Side-chain replacements in a nanobody against a Streptomyces acyl carrier protein

The target, a Streptomyces acyl carrier protein: MSIPPEYLPDSIDQVDPAAVLAMVSEVLGIDVPVDGTFIGHGGDSFNAVVLIFRIHEAWGVEMDLLTVLNSTPNGIIQALNAALAEIQR

The starting nanobody, numbered sequentially like the target: QVQLVESGGGSVQAGGSLRLSCAASGYSISDLEMAWFRQAPGKGDERVAVIIVRFGIGNYADSVKGRFTISQDNAKNTVYLQMNSLKPEDTALYYCASGKIGLSNREDYNWGQGTQVTVSS

Predicted complex (target, then binder):
């Protein structure tokens, strides 16, 4: 169980996945696993807008409502990282 | 001075309707979450409806879904609670609150003083 000494180039815009999972879990009021969509975990449009506002406060990114509703927590992390890379270019 | 002032309470027979108003002064509600709570005698309070004002997106307690509708009039800096098909168990002091979107800590809300709703059979 060694961690490779070489890693991908640093991205100053990659978020901590644990921080995003904690935020999603807090918004939904449950311990959210990494699979299953936001809506599949019982999220609705109100919960999604709350998450969108919290993500904007934390990272300055405005996520799309339908993307949040239809994504897994990992999908939300990926979309967020992609949006952060776009802001920096 | 910031204030929330509720109005529109009163007495109504079961099956009737009332519309509550909550007018904000001294600040804009446009970037806020606004909520209606109720407290029946001898019970804790219950958040019955909430709206994210900028988007007009609301959510409701299961006990009132399909009967209550939260809405806003941004020109009047006011939110409303339309209460239809009222039941005796809806009898309570209804009060509104404003806060940061997604804020769960109730002591950080601005609170109104409430308006009484009484539903008789």
């Amino acid at each position: 169980m060694s961690i490779p000494p070489e890693y991908l180039p640093d991205s100053i815009d990659q978020v901590d996945p644990a921080a995003v999972l904690a935020m999603v879990s807090e918004v939904l009021g449950i311990d959210v696993p990494v699979d299953g969509t936001f809506i599949g975990h019982g999220g609705d449009s109100f919960n999604a807008v709350v998450l969108i506002f919290r993500i904007h406060e934390a990272w300055g990114v405005e996520m799309d409502l339908l993307t949040v509703l239809n994504s897994t927590p990992n999908g939300i992390i990926q979309a967020l990282n992609a949006a952060l890379a776009e802001i920096q270019r | 001075q910031v204030q929330l002032v509720e109005s529109g309470g009163g007495s109504v027979q079961a099956g009737g309707s009332l519309r509550l108003s909550c007018a904000a002064s001294g600040y804009s509600i446009s970037d806020l979450e606004m909520a209606w709570f109720r407290q029946a005698p001898g019970k804790g309070d219950e958040r019955v409806a909430v709206i994210i004002v900028r988007f007009g997106i609301g959510n409701y307690a299961d006990s009132v879904k399909g009967r209550f509708t939260i809405s806003q009039d941004n020109a009047k800096n006011t939110v409303y609670l339309q209460m239809n098909s009222l039941k005796p168990e809806d009898t309570a002091l209804y009060y509104c609150a404003s806060g940061k979107i997604g804020l769960s800590n109730r002591e950080d809300y601005n609170w109104g003083q409430g308006t009484q709703v009484t539903v008789s059979s």

All structures and binding effects described here were computed, not measured, and remain predictions however plausible they seem.

The first mutant, I101V in CDR3, ranked higher than the starting nanobody and became the running best. The start had no reliable modelled placement on the target, whereas Val101 rested against the target's Val50 and Phe53. Valine is isoleucine less one carbon, so a compact hydrophobic side chain may have fitted this helical surface more easily.

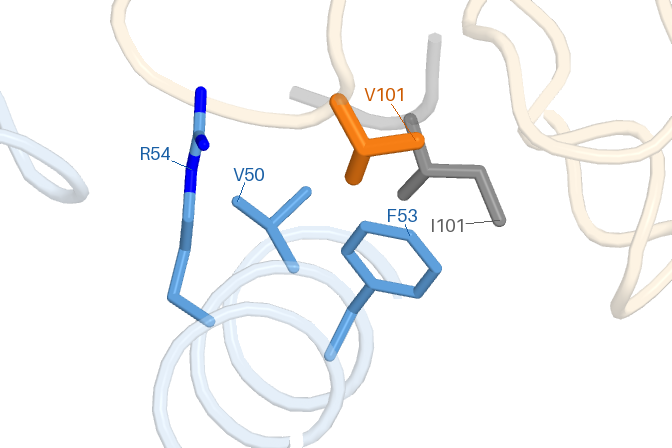
I101V beside target Val50, Phe53 and Arg54, with the old side chain gray, the new one orange and target residues blue. Here and below, any dashes link polar atoms that lie close in one sampled model; only those that persist from model to model count as bonds in the text.

L103F, also in CDR3, left computed binding about the same and was not kept. Leu103 had made no consistent contact, and the phenylalanine only grazed the target's Glu57. Meanwhile, the binder's Ile57 lost its packing against target Val49.

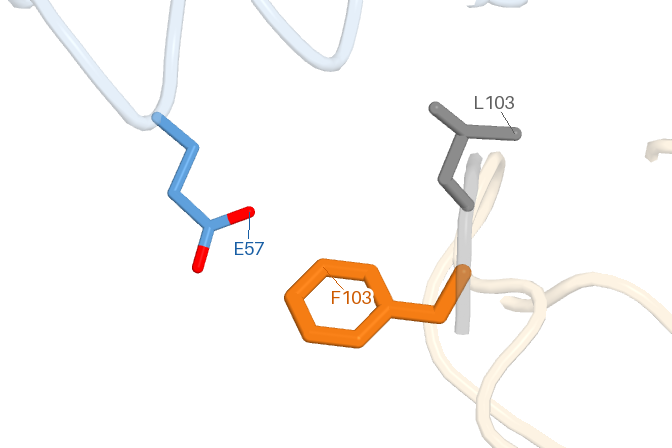
L103F near target Glu57, with the old binder laid onto the new pose.

Combining G58L in CDR2 with G102I in CDR3 was predicted to diminish binding greatly, and both were dropped. Gly58 had lightly touched the target's Phe46, and Gly102 its Val50, but the mutant could not be placed reliably. Either branched side chain may have crowded the interface or restricted a backbone that glycine had left flexible.

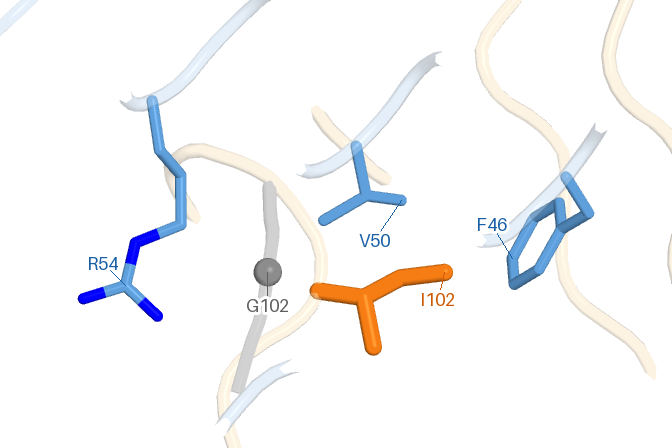
G102I with target Phe46, Val50 and Arg54.

L103G ranked level with the running best, which stayed. Unlike the leucine, Gly103 brushed the target's Arg54, and the backbone of neighbouring Gly102 gained a hydrogen bond to that arginine. The binder's Ile57 again lost contact with target Val49, so gain and loss may have cancelled.

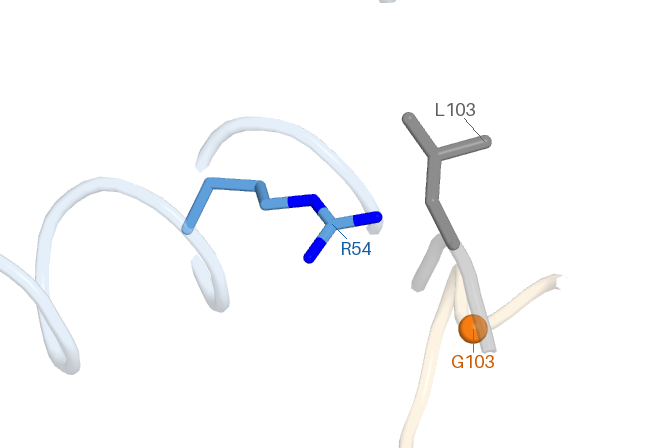
L103G near target Arg54, with the old binder laid onto the new pose.

With D31N in CDR1 and L103F together, computed binding went up, and both were carried forward. Phe103 now lay against the target's Glu57, while Asn31 skimmed target Phe53 just as the aspartate had. Since L103F alone had been neutral, the gain appeared to need D31N, alone or in partnership. A neutral amide may be easier than a charge to hold beside an aromatic ring.

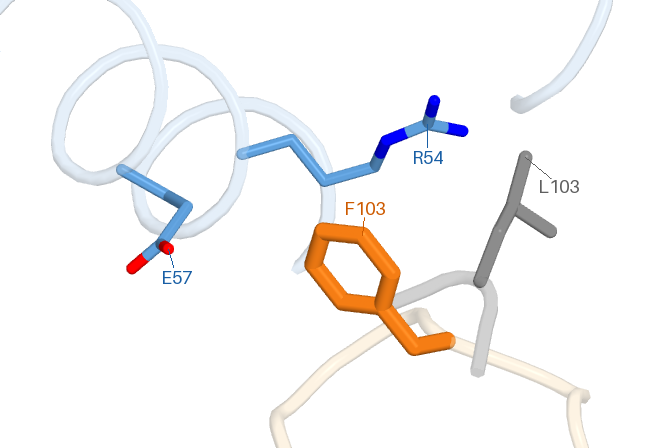
L103F with target Arg54 and Glu57, the old binder laid onto the new pose.

The CDR2 pair I52Y and G58F underperformed badly in silico and was discarded. The binder's Ile52 had nestled among the target's Phe46, Val49 and Phe53, with Gly58 at the edge of Phe46. With aromatic rings at both positions, no dependable binding arrangement emerged, perhaps for lack of room.

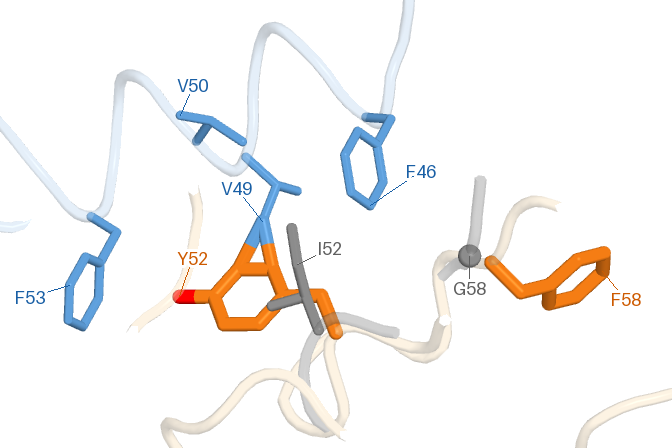
I52Y and G58F with target Phe46, Val49, Val50 and Phe53.

A mutant with S30I and E33Q in CDR1 and I57V and G58A in CDR2 ranked higher and became the running best. Ile30, like the serine, had no stable contact, while Gln33 gained a faint one with target Phe46, and Ala58 kept the glycine's light touch on that ring. Val57 retained the isoleucine's contacts with target Ser45 and Phe46 and added Val49. Better seating of CDR2 or the loss of a charge near Phe46 could have helped, but no single replacement could be credited.

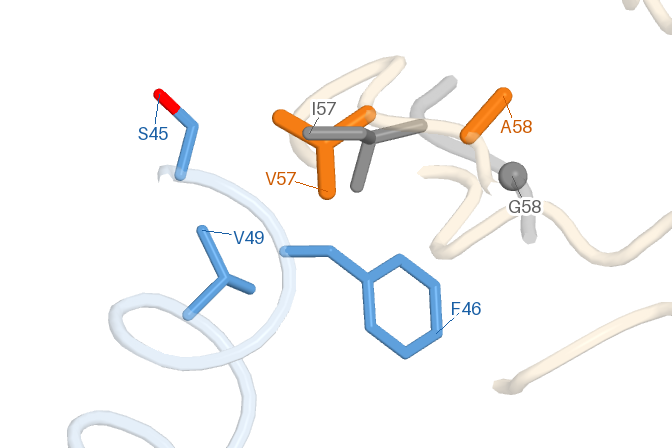
I57V and G58A with target Ser45, Phe46 and Val49.

I52F sent computed binding sharply down and was rejected. The isoleucine's contacts with target Phe46, Val49 and Phe53 gave way to an uncertain placement of the whole nanobody. Phenylalanine is also hydrophobic, so the likely problem was shape: a broad, rigid ring cannot fill a space the way a branched chain does.

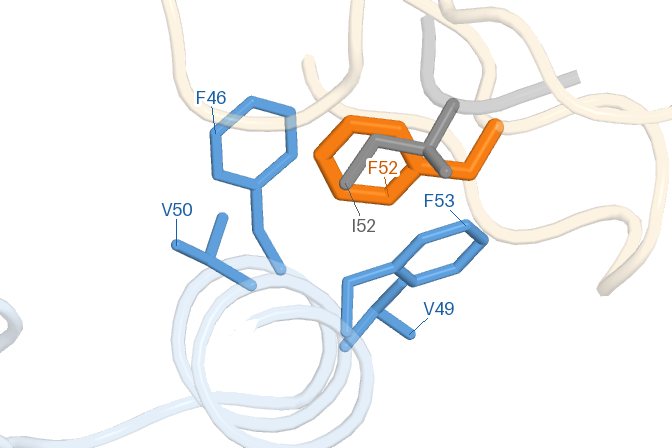
I52F with target Phe46, Val49, Val50 and Phe53.

I52K likewise ranked far lower and was not kept. Here too the model found no trustworthy arrangement. Lysine is flexible, but it would bring a charge into the nonpolar patch that isoleucine had covered. Together with the aromatic replacements, this suggested that position 52 was selective for both shape and chemistry.

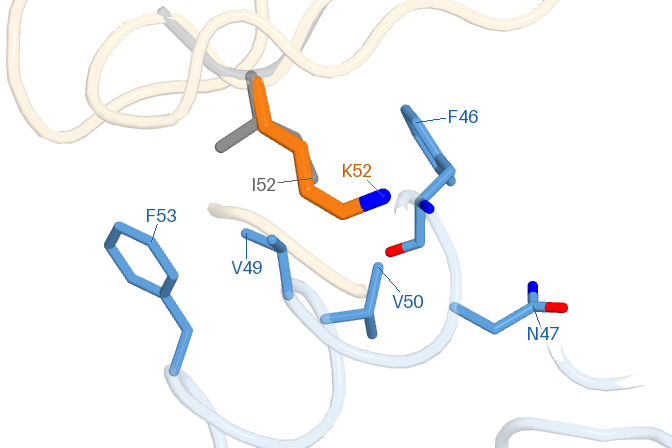
I52K laid onto the earlier design's pose, with target Phe46, Asn47, Val49, Val50 and Phe53.

R54I in CDR2 was predicted to diminish binding heavily, so the arginine stayed. The binder's Arg54 had formed a salt bridge with Glu62 in a target loop, whereas the isoleucine leaned on target Phe53. Extra hydrophobic contact apparently could not make up for the lost charge pair.

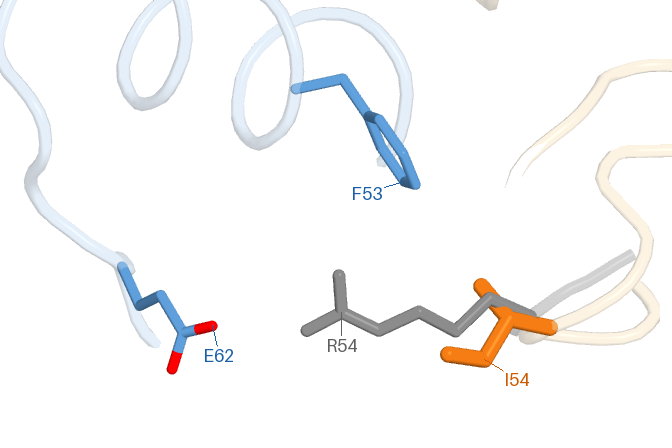
R54I with target Phe53 and Glu62.

V57T in CDR2 with K100T in CDR3 ranked far below the running best, and neither was retained. Val57 had sat against target Ser45, Phe46 and Val49, and Lys100 had formed a salt bridge with target Glu57; the mutant had no reliable placement. Threonine resembles valine in shape but brings a hydroxyl to a largely nonpolar spot, and it cannot replace lysine's charge. Either change could have been responsible.

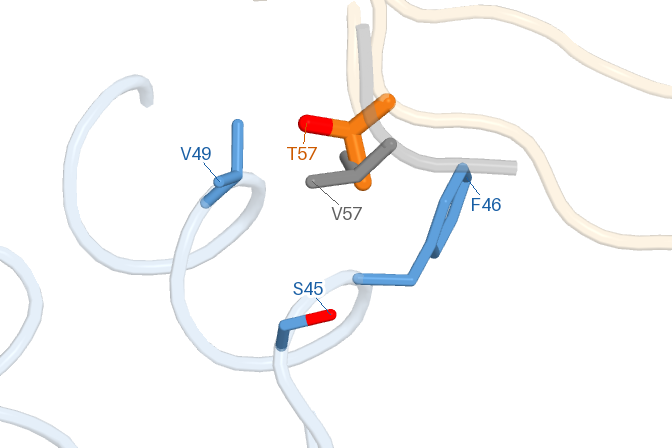
V57T with target Ser45, Phe46 and Val49.

N31Y in CDR1 underperformed in silico and was set aside. Asn31 had made slight contact with the target's Phe53, while the tyrosine made none that lasted. An aromatic side chain introduced near a target ring does not necessarily stack on it.

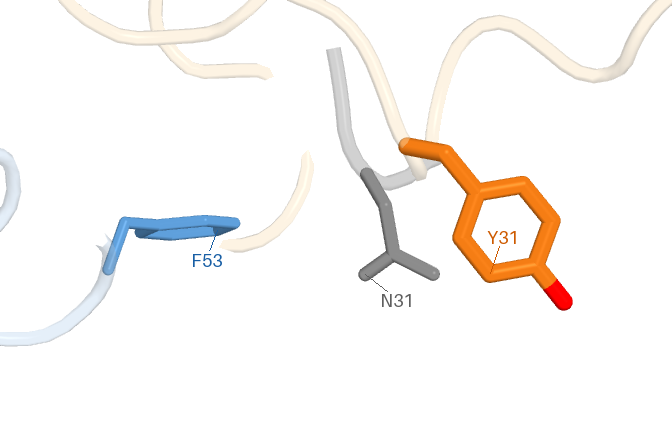
N31Y near target Phe53.

S104D in CDR3 was predicted to boost binding and joined the running best. Neither serine nor aspartate contacted the target consistently, so the contacts did not explain the gain. An effect on loop shape was possible.

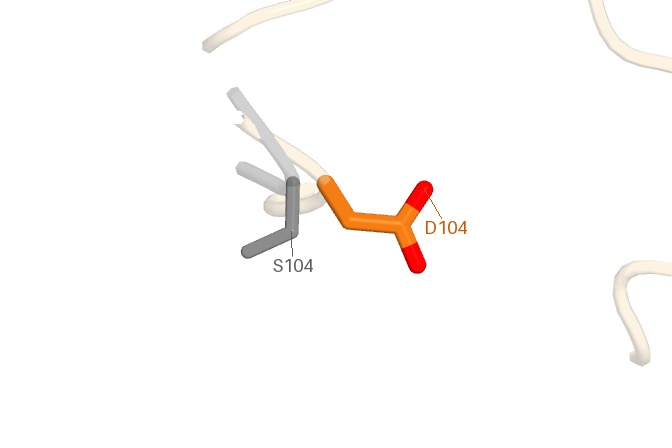
S104D, with no target residue close enough to be drawn.

R106P, further along CDR3, made no appreciable difference to the ranking and was not adopted. Neither residue engaged the target, consistent with this position tolerating both a lost charge and a stiffer backbone.

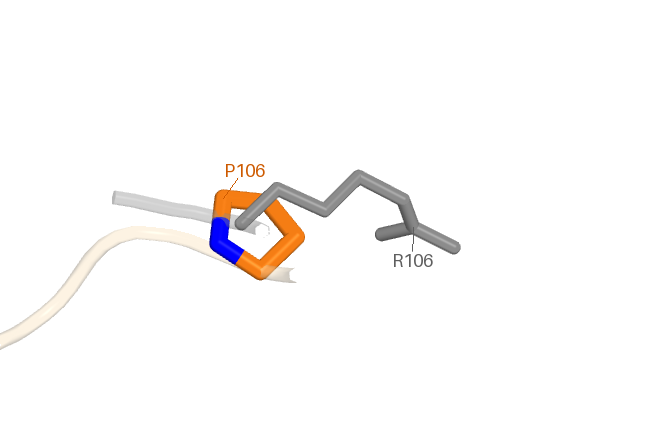
R106P, with no target residue near enough to be drawn.

V53P in CDR2, with G102E and E107D in CDR3, outperformed the running best in silico, and all three were carried forward. Positions 53 and 107 had no lasting target contact before or after. Where Gly102 had only grazed target Val50, Glu102 lay along target Phe53 and Arg54 and formed a backbone hydrogen bond to that arginine. These contacts may have outweighed two apparent costs: Glu102 sat near the like-charged target Glu57, and the binder's Lys100 lost its salt bridge to that residue. The share of each replacement remained unknown.

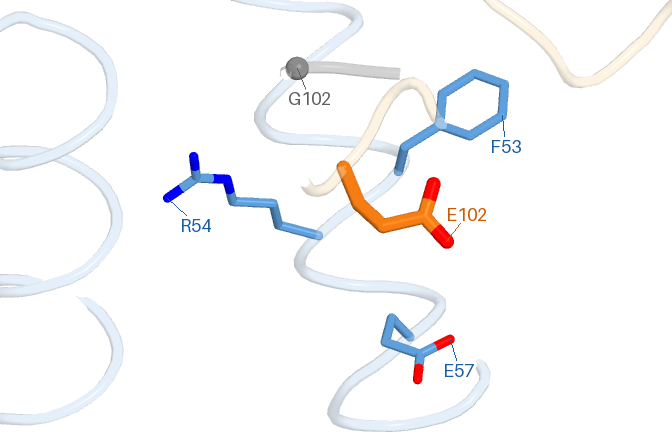
G102E with target Phe53, Arg54 and Glu57, the old binder laid onto the new pose.

Computed binding fell steeply with N31D, V50A, V57F and V101T, and all were dropped. In the binder, Asn31 had brushed target Phe53, Val50 had met Phe46, Val57 had covered Ser45, Phe46 and Val49, and Val101 had met target Val50 and Phe53. The mutant had no credible placement. Shrinking one valine, enlarging another and making a third polar plausibly spoiled the hydrophobic fit, though their effects could not be separated from each other or from the restored charge.

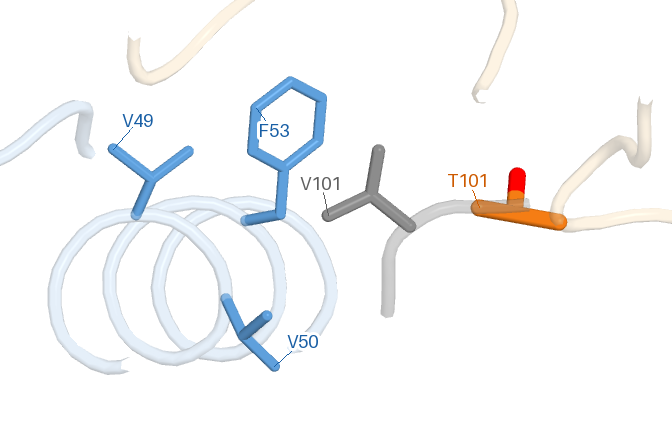
V101T laid onto the earlier design's pose, with target Val49, Val50 and Phe53.

I30T and N31T in CDR1, with E102G and F103G in CDR3, ranked much lower and were not kept. Both threonines lightly touched target Phe53, a new contact for position 30. Gly102 only skimmed target Val50 and Arg54, lacking the glutamate's packing and backbone hydrogen bond, and position 103 traded a faint contact with Glu57 for one with Arg54. The binder's Phe55 also came away from target Ile52. Lys100 regained its salt bridge with target Glu57, but this apparently could not offset the looser interface.

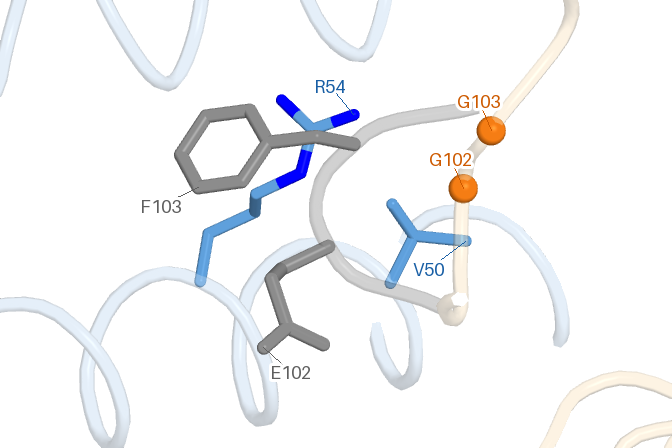
E102G and F103G with target Val50 and Arg54, the old binder laid onto the new pose.

A58F in CDR2 was predicted to diminish binding severely and was rejected. Like the alanine, the ring made only marginal contact with target Phe46, but packing was lost elsewhere: binder Ile52 with target Phe53, binder Phe55 with target Ile52, and binder Val101 with target Val50. Bulk here probably pushed the binder out of its seat, consistent with the earlier mutants carrying leucine or phenylalanine at this position.

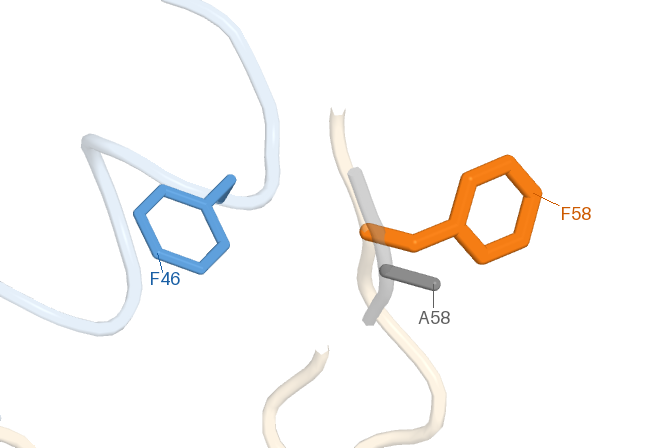
A58F beside target Phe46.

The best design overall carried S30I, D31N, E33Q, V53P, I57V, G58A, I101V, G102E, L103F, S104D and E107D. It ranked far higher than the start and had a confidently predicted interface.

Its sequence: QVQLVESGGGSVQAGGSLRLSCAASGYSIINLQMAWFRQAPGKGDERVAVIIPRFGVANYADSVKGRFTISQDNAKNTVYLQMNSLKPEDTALYYCASGKVEFDNRDDYNWGQGTQVTVSS

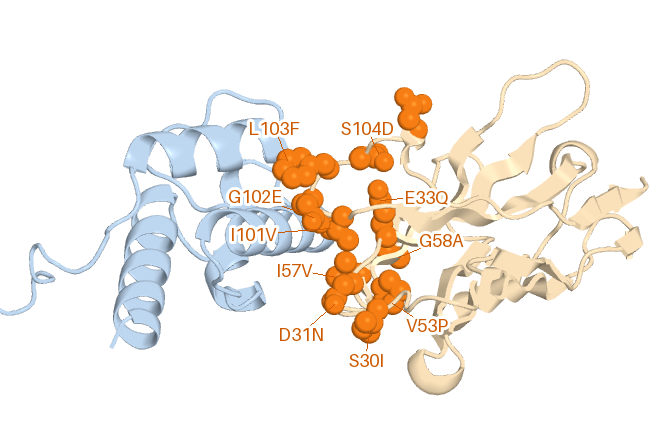
The whole final complex, with the target pale blue, the binder pale orange and side chains that differ from the start as orange spheres.

For this target, the predictions favored closely fitted hydrophobic cover of the helical patch formed by Phe46, Val49, Val50, Ile52 and Phe53. The binder supplied it mainly through CDR2, with branched aliphatic side chains at Val50, Ile52 and Val57 and a ring at Phe55, joined by Val101 from CDR3 and by Asn59 against target Phe46. Around that patch, they favored a positive charge at binder position 54 to pair with target Glu62, and designs in which Glu102 lay along target Phe53 and Arg54, even at the expense of the Lys100 salt bridge.

The predictions argued against aromatic or positively charged side chains at binder position 52, a bulky residue in place of glycine or alanine at 58, tyrosine at 31, and trading the Arg54 salt bridge for hydrophobic contact. Less certainly, because the replacements came in groups, they also disfavored making Val57 or Val101 polar and reducing positions 102 and 103 to glycine together.